Designing a minibinder for an Adhaeribacter STAS domain

A phenylalanine, flanked by a tyrosine and a cysteine in a strand near the end of the chain, marks the binding site on the target, a STAS domain-containing protein from Adhaeribacter. The sequence shown may be just one domain of that protein. Nothing here is tested at the bench: structures and changes in binding alike come from a model.

Target: MQIFTRLQKNSYIVALNGKLDTENAVTVQDILLEALLLDTKEVMVDCEGLEDVSPSSLKSFVSTIRNLQQNRIGVVLIGVSQALNELFSVIGLNDFTRRLPSSVLISDDSLVDLYFCEL

Starting binder, 76 residues: SRYLFARIRGKLYRIDPIPSPNPPPDEVREIPADSPNGVRVQDGNIVYYVELEDATPEEREALVRKLIRFLKRLRQ

A model of the two together, with the target as the first chain:
């Protein structure tokens, strides 16, 4: 799992790349909860590189996002795969989060992907 | 809300639209940034800004080219 974080104005951006499992669940939780210590109103979780979520790690992920929401931090999930979106819907995550679909506008050389998204 | 992002080696950057205080050029073009990692592209009265952290010169150039191409397609 590679995790990148970036603070841009009032948004805390966390990119997840790989599989979320028991080896990295606590690390992901700790990284997301850092938003509580930042002066931010929004967490954007980039799930485009999120290949899978193990069942054992799903509860930790959902409870972390619920914690952020309960502390009035909006959570936006970006680029969730169809399979994961179905899983997240079944467990009720959609009730606490917003979705931004991933739309690759130009991807002719794979060095940089440019995205335009509307809510 | 509308969002414009760049993804470079798994990192996501939000590209921020900033109002330009000066009269715009008639073209979409890169303009100088105040930092070596900054990218600024002007389209009319809006400057699109992003601060990259560890992008290569090739990755930076690809972002600039793609952003200009996208903005020109919007006919703005």
């Amino acid at each position: 799992m590679q995790i990148f974080t970036r603070l841009q104005k009032n948004s805390y951006i966390v990119a997840l790349n790989g599989k979320l499992d028991t080896e990295n669940a606590v690390t992901v939780q700790d990284i997301l909860l850092e938003a509580l210590l930042l002066d931010t109103k929004e967490v954007m979780v980039d799930c485009e590189g999120l290949e899978d979520v193990s069942p054992s790690s799903l509860k930790s992920f959902v409870s972390t996002i619920r914690n952020l929401q309960q502390n009035r931090i909006g959570v936006v999930l970006i680029g969730v795969s169809q399979a994961l979106n179905e899983l997240f819907s079944v467990i009720g995550l959609n009730d606490f989060t917003r979705r931004l679909p991933s739309s690759v506008l130009i991807s002719d050389d794979s060095l940089v992907d440019l995205y335009f998204c509307e809510l | 809300s509308r969002y414009l992002f760049a993804r470079i080696r798994g990192k996501l950057y939000r590209i921020d639209p900033i109002p330009s205080p000066n009269p715009p050029p008639d073209e979409v073009r890169e303009i100088p940034a105040d930092s070596p990692n900054g990218v600024r592209v002007q389209d009319g009265n809006i400057v699109y800004y992003v601060e990259l952290e560890d992008a290569t010169p090739e990755e930076r150039e690809a972002l600039v080219r793609k952003l200009i191409r996208f903005l020109k397609r919007l006919r703005q």

The binder's first strand pairs, backbone to backbone, with the target stretch from Asp113 to Leu119, while its helix lies against target Leu111, Val112, Leu114 and Phe116. Each trial mutates the baseline, the best binder so far, and is compared with it.

Trial 1. Q: What follows from mutating aspartate 16 to glutamate in the third strand and glutamate 59 to isoleucine in the helix? A: Predicted affinity is higher, and both mutations enter the baseline. Binder Asp16 only grazes target Gln8 and Lys9, whereas the longer Glu16 hydrogen-bonds to target Asn10, including its backbone. Binder Glu59 rests against target Leu111, and Ile59 merely brushes Leu111 and Val112. Binder Arg7 also gains a salt bridge to target Glu48 and loses a hydrogen bond to Tyr115. The extra reach at 16 may help, but neither mutation is tested alone.

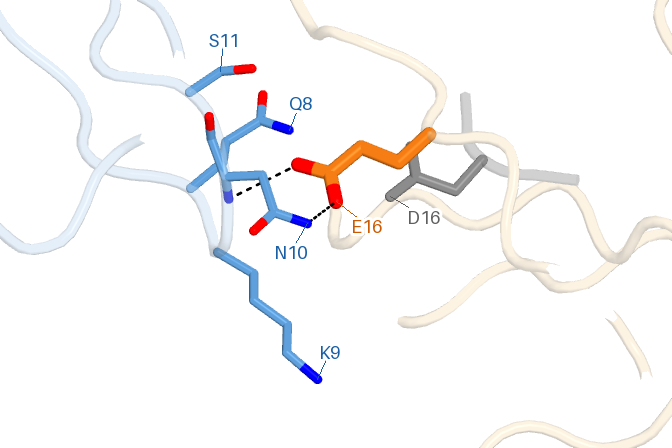
Aspartate 16 to glutamate near target Gln8, Lys9 and Asn10, with the old side chain gray, the new one orange and target residues blue. The close-ups each come from a single predicted structure, whose polar contacts are dashed; only those that persist from model to model count as bonds in the text.

Trial 2. Q: How does the binder fare with arginine 7 to methionine in the first strand and arginine 69 to glutamate in the helix? A: The calculation strongly disfavors the pair and finds no reliable docking. Binder Arg7 forms salt bridges with target Asp46 and Glu48 and lies against Tyr115. Methionine could supply the packing but not the charge. Binder Arg69 has no lasting target contact in this baseline, so position 7 is the likelier cause.

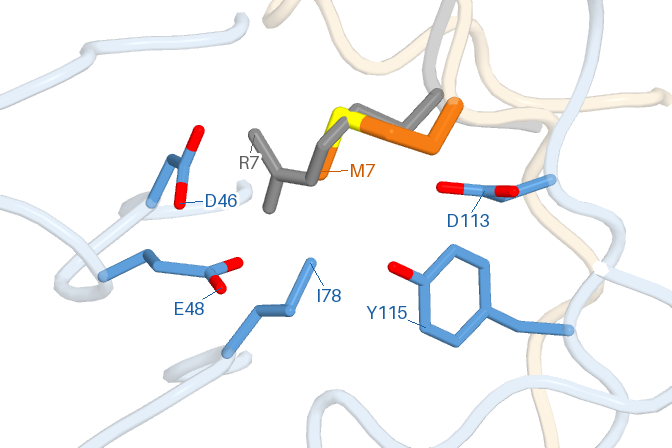
Arginine 7 to methionine, overlaid on the baseline pose near target Asp46, Glu48 and Tyr115.

Trial 3. Q: What about glutamate 16 to aspartate, together with leucine 63 to valine in the helix? A: Predicted affinity is far lower, with no dependable placement of the binder. Shortening binder Glu16 probably forfeits its hydrogen bonds to target Asn10, and valine may fall short of target Val112, which Leu63 touches. The starting binder docks with Asp16, so suspicion falls more on Val63.

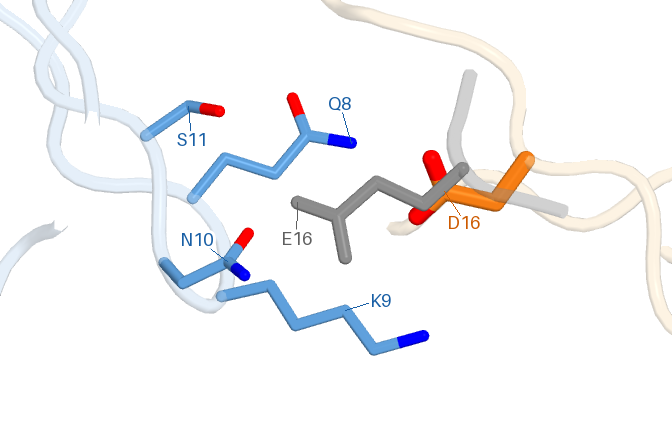
Glutamate 16 to aspartate beside target Gln8, Lys9 and Asn10.

Trial 4. Q: What does tyrosine 3 to arginine do in the first strand? A: This mutation is heavily disfavored by the calculation, which cannot settle on a complex. Binder Tyr3 nestles against target Val76, Arg98, Leu100 and Leu119, hydrogen-bonds to Arg98 and pairs its backbone with Cys117. Arginine would bring a charge into largely nonpolar surroundings, next to another positive charge, which plausibly explains the loss.

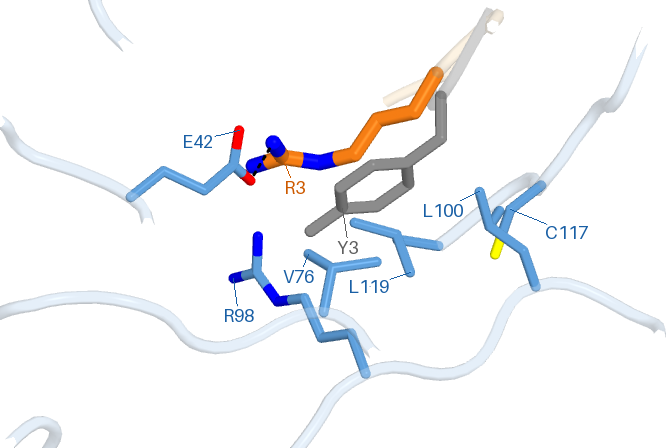
Tyrosine 3 to arginine among target Val76, Arg98, Leu100 and Leu119.

Trial 5. Q: What is the effect of arginine 7 to glutamine on its own? A: Predicted affinity drops sharply, and the binding mode becomes uncertain. Glutamine can donate hydrogen bonds, but it is shorter and neutral, so it cannot replace the salt bridges to target Asp46 and Glu48. This acidic patch seems to need a positive partner, which also fits the methionine of trial 2.

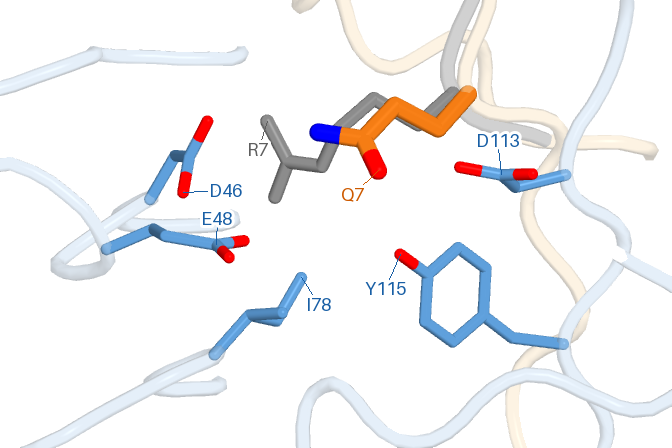
Arginine 7 to glutamine, overlaid on the baseline pose by target Asp46, Glu48 and Tyr115.

Trial 6. Q: How do alanine 6 to tryptophan and arginine 14 to methionine fare, in the first and second strands? A: The calculation disfavors them by a wide margin and gives no trustworthy pose. Binder Ala6 makes glancing contact with target Val112 and Asp113, where a large ring may not fit. Binder Arg14 lies against target Ser11 and Met44 and forms a salt bridge with Glu42, which methionine cannot make. Either mutation could be responsible.

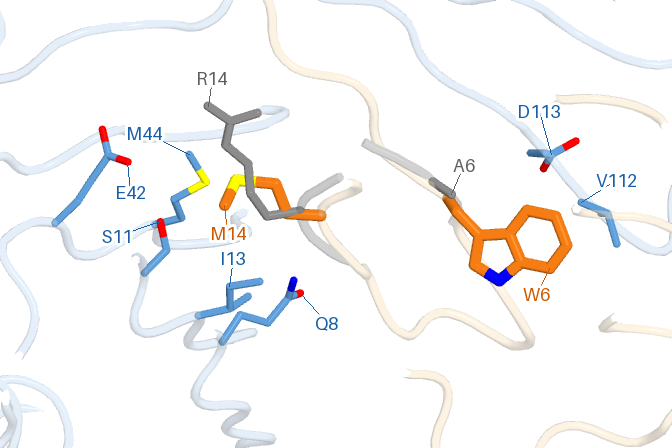
Arginine 14 to methionine and alanine 6 to tryptophan, with target Glu42, Met44, Val112 and Asp113.

Trial 7. Q: What happens with leucine 63 to glutamate? A: Predicted affinity is much lower, and the model cannot place the binder with confidence. Binder Leu63 makes a nonpolar contact with target Val112. A carboxylate there would probably shed water without gaining a partner, and it might also disturb how the helix sits on the rest of the binder.

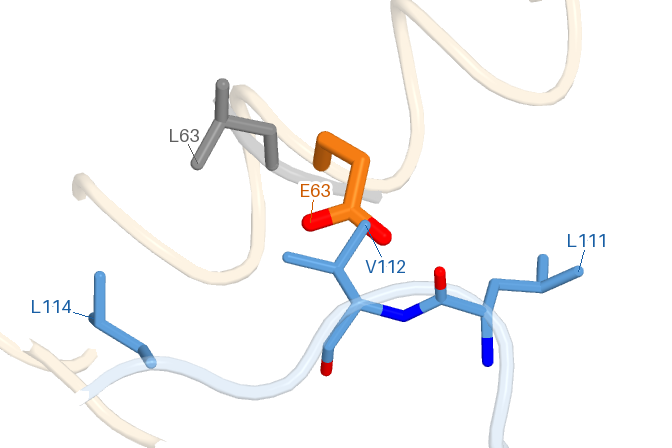
Leucine 63 to glutamate, overlaid on the baseline pose near target Leu111, Val112 and Leu114.

Trial 8. Q: And leucine 63 to tyrosine, with leucine 67 to arginine one helical turn along? A: This combination is strongly disfavored by the calculation, leaving no credible docked structure. Binder Leu63 meets target Val112, and Leu67 just reaches target Leu114. A bulky ring could crowd the first spot and a charge could be stranded at the second, though their effects cannot be separated.

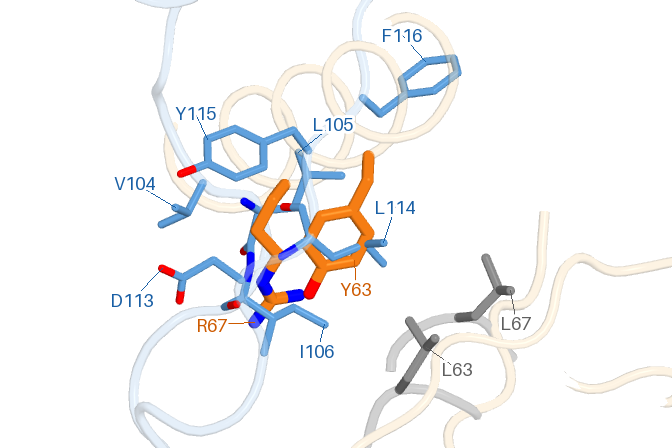
Leucine 67 to arginine and leucine 63 to tyrosine, overlaid on the baseline pose near target Ile106, Leu114 and Phe116.

Trial 9. Q: What comes of serine 1 to methionine combined with tyrosine 3 to arginine? A: Predicted affinity falls steeply, and no clear pose emerges. Binder Ser1 bonds to target Leu119 through its backbone, which methionine could also do. Arg3 again removes the ring that sits among target Val76, Arg98 and Leu100. That mutation suffices for such a loss in trial 4, and Met1 does not rescue it.

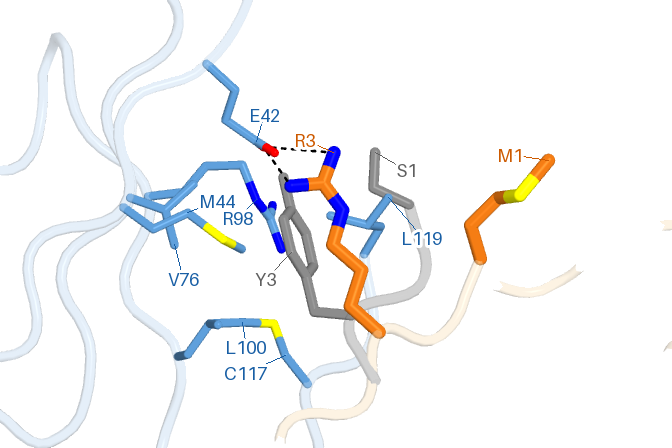
Tyrosine 3 to arginine and serine 1 to methionine, near target Val76, Arg98, Leu100 and Leu119.

Trial 10. Q: How does tyrosine 13 to tryptophan, in the second strand, compare? A: The calculation favors it, and Trp13 joins the baseline. Both rings lie against target Arg6. The larger indole may offer arginine a better surface for stacking and cation–π attraction, although the contacts alone do not establish this. Elsewhere, binder Arg14 gains a hydrogen bond to target Ser11, and binder Lys66 one to target Ser107.

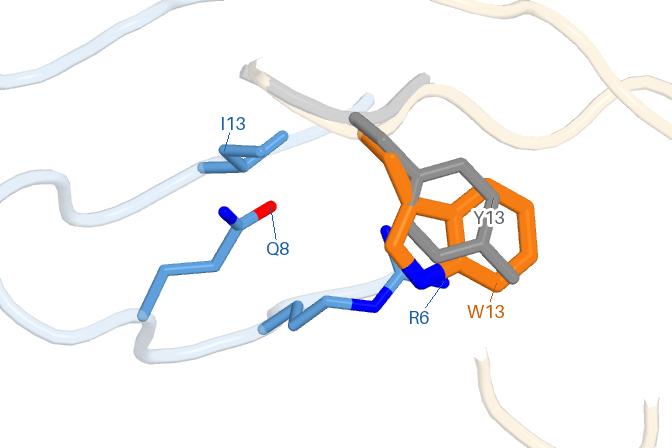
Tyrosine 13 to tryptophan beside target Arg6, Gln8 and Ile13.

Trial 11. Q: What results from arginine 2 to lysine in the first strand, plus tryptophan 13 to histidine? A: Predicted affinity is lower, so the baseline stands. Binder Lys2 still touches target Phe116 and Glu118 but lacks the salt bridge that Arg2 makes with Glu118. Binder His13 still meets target Arg6, with a smaller ring, and binder Leu12 loses its backbone hydrogen bond to Arg6 as Glu51 gains one. The missing salt bridge and the smaller ring may both contribute.

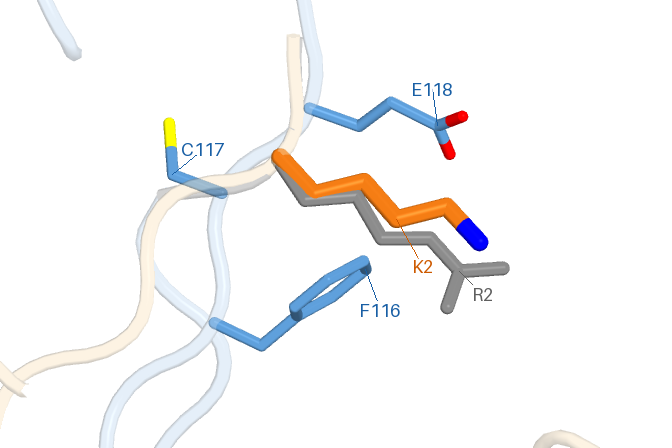
Arginine 2 to lysine next to target Phe116 and Glu118.

Trial 12. Q: What does the model make of leucine 63 to arginine? A: It strongly disfavors the mutation and produces no convincing complex. The leucine facing target Val112 has now been exchanged for each sign of charge with the same result, suggesting that this position needs nonpolar character. The variants with valine and tyrosine hint that size matters too, but each carries a second mutation.

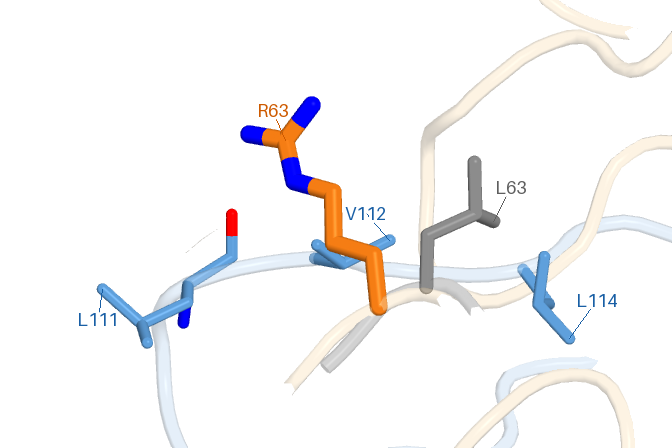
Leucine 63 to arginine, overlaid on the baseline pose by target Leu111, Val112 and Leu114.

Trial 13. Q: Where do leucine 12 to glutamate in the second strand and leucine 74 to lysine in the helix lead? A: Predicted affinity is far lower, and the docking is unresolved. Binder Leu12 lies against target Asp46 and Ile78, with a backbone hydrogen bond to Arg6, while binder Leu74 contacts target Phe116. Glu12 could be repelled by Asp46, and Lys74 would replace a nonpolar contact with a charged side chain. Either might account for the loss.

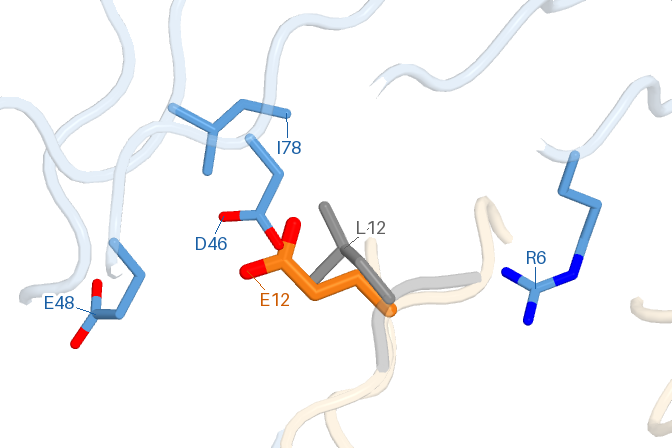
Leucine 12 to glutamate, overlaid on the baseline pose near target Arg6, Asp46 and Ile78.

Trial 14. Q: What is the outcome of serine 1 to methionine with arginine 14 to tyrosine? A: The pair is disfavored by the calculation. Binder Met1 keeps the backbone bond to target Leu119. Binder Tyr14 keeps the backbone bond to target Gln8 and the contact with Met44, but loses arginine's hydrogen bond to Ser11 and salt bridge to Glu42. Binder Glu16 also lets go of the target Asn10 backbone. The polar losses at 14 are the likelier explanation, though Met1 is not ruled out.

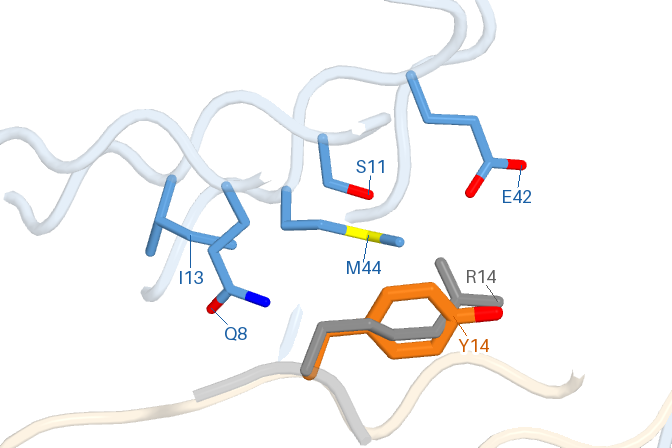
Arginine 14 to tyrosine among target Gln8, Ser11, Glu42 and Met44.

Trial 15. Q: How about tyrosine 3 to phenylalanine, alongside isoleucine 15 to threonine in a loop? A: A large fall in affinity is predicted, with no well-defined pose. In this baseline, binder Tyr3 hydrogen-bonds to target Glu42 and Arg98, and phenylalanine keeps the ring but lacks the hydroxyl. Binder Ile15 only skims target Leu114, yet a polar replacement might weaken the binder's own core. The hydroxyl therefore cannot be singled out.

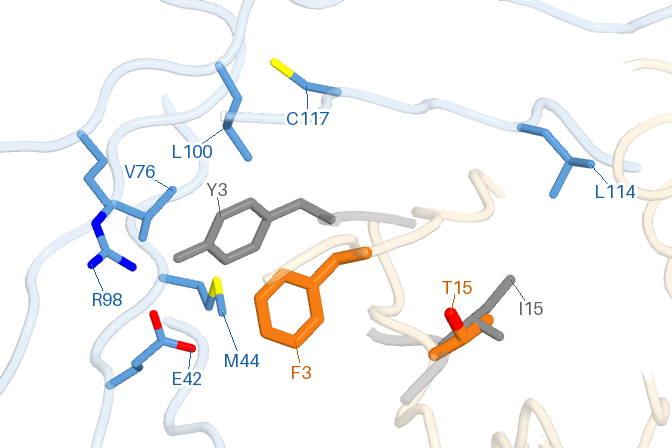
Tyrosine 3 to phenylalanine and isoleucine 15 to threonine, overlaid on the baseline pose with target Glu42, Arg98 and Leu114.

Trial 16. Q: What follows from leucine 12 to phenylalanine and leucine 67 to valine? A: Predicted affinity is higher, and both mutations are carried forward. The binder shifts on the target. Its Phe12 meets target Phe4 and Tyr115, in place of leucine's contacts with Arg6, Asp46 and Ile78. Binder Val67 sits against target Leu114, which Leu67 only grazes. Binder Phe5 gains contact with target Phe4 and Cys117, while binder Tyr3 leaves target Glu42 and Met44 and reaches Leu119. A cluster of aromatic rings and a closer-fitting helix may both help, so neither mutation takes sole credit.

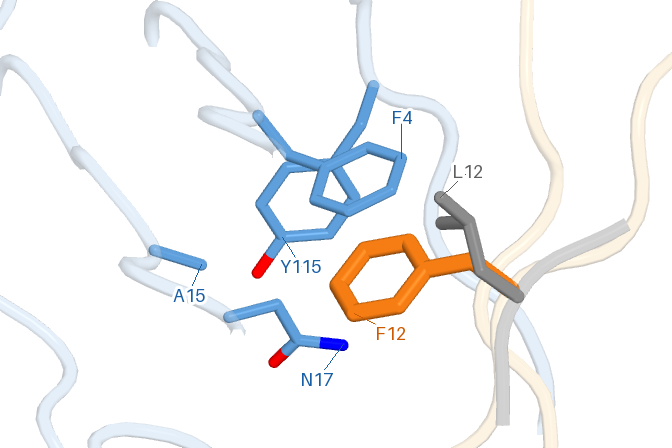
Leucine 12 to phenylalanine, with the two binders superposed near target Phe4, Ala15, Asn17 and Tyr115.

Trial 17. Q: What do leucine 4 to isoleucine and phenylalanine 5 to valine do in the first strand? A: The calculation heavily disfavors them and loses confidence in the pose. Binder Leu4 rests on target Phe116. Binder Phe5 contacts target Phe4, Cys117 and Leu119 and pairs its backbone with Tyr115. Isoleucine and valine generally suit strands, but valine probably leaves a gap where the ring sits, and isoleucine may fit Phe116 differently. Their shares of the loss are unknown.

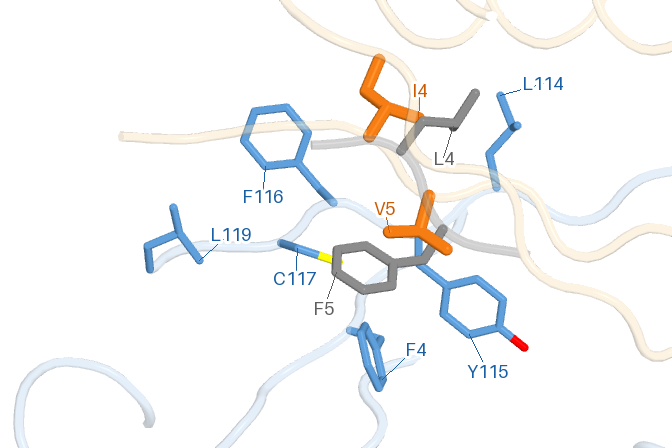
Phenylalanine 5 to valine and leucine 4 to isoleucine, with target Phe4, Phe116, Cys117 and Leu119.

The best design overall comes from trial 16, with a confidently modelled interface and a predicted affinity far higher than at the start. It carries Phe12, Trp13, Glu16, Ile59 and Val67.

Final binder: SRYLFARIRGKFWRIEPIPSPNPPPDEVREIPADSPNGVRVQDGNIVYYVELEDATPEIREALVRKVIRFLKRLRQ

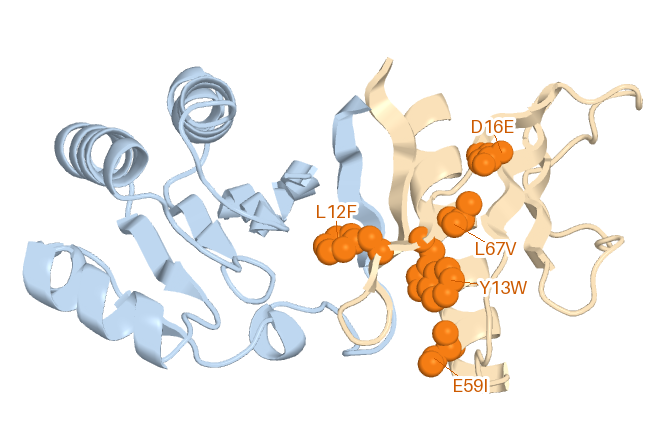
The whole final complex, with the target pale blue, the binder pale orange and side chains that differ from the start as orange spheres.

The predictions favor a binder whose first strand pairs with the target backbone, through positions 1, 3, 5 and 7 opposite target Leu119, Cys117, Tyr115 and Asp113. They favor arginine at 7 for target Asp46 and Glu48, tyrosine at 3, and leucine at 4 against target Phe116. Phenylalanines at 5 and 12 gather around target Phe4. On the helix, nonpolar Ala62, Leu63, Val67 and Phe70 cover target Leu111, Val112, Leu114 and Phe116, while binder Arg65 and Lys66 supply positive charge to the target's acidic stretch at Asp108, Asp109 and Asp113.

Trp13, Glu16 and Ile59 arrive in favored trials but hold no steady target contact in the final pose, and Arg2 and Arg14 no longer form their salt bridges, so those roles are less certain. The clearest things to avoid, according to the predictions, are a neutral residue at 7, arginine at 3 and either charge at 63. Paired mutations also caution against a smaller side chain at 5, a bulky one at 6, and charges at 12, 67 or 74.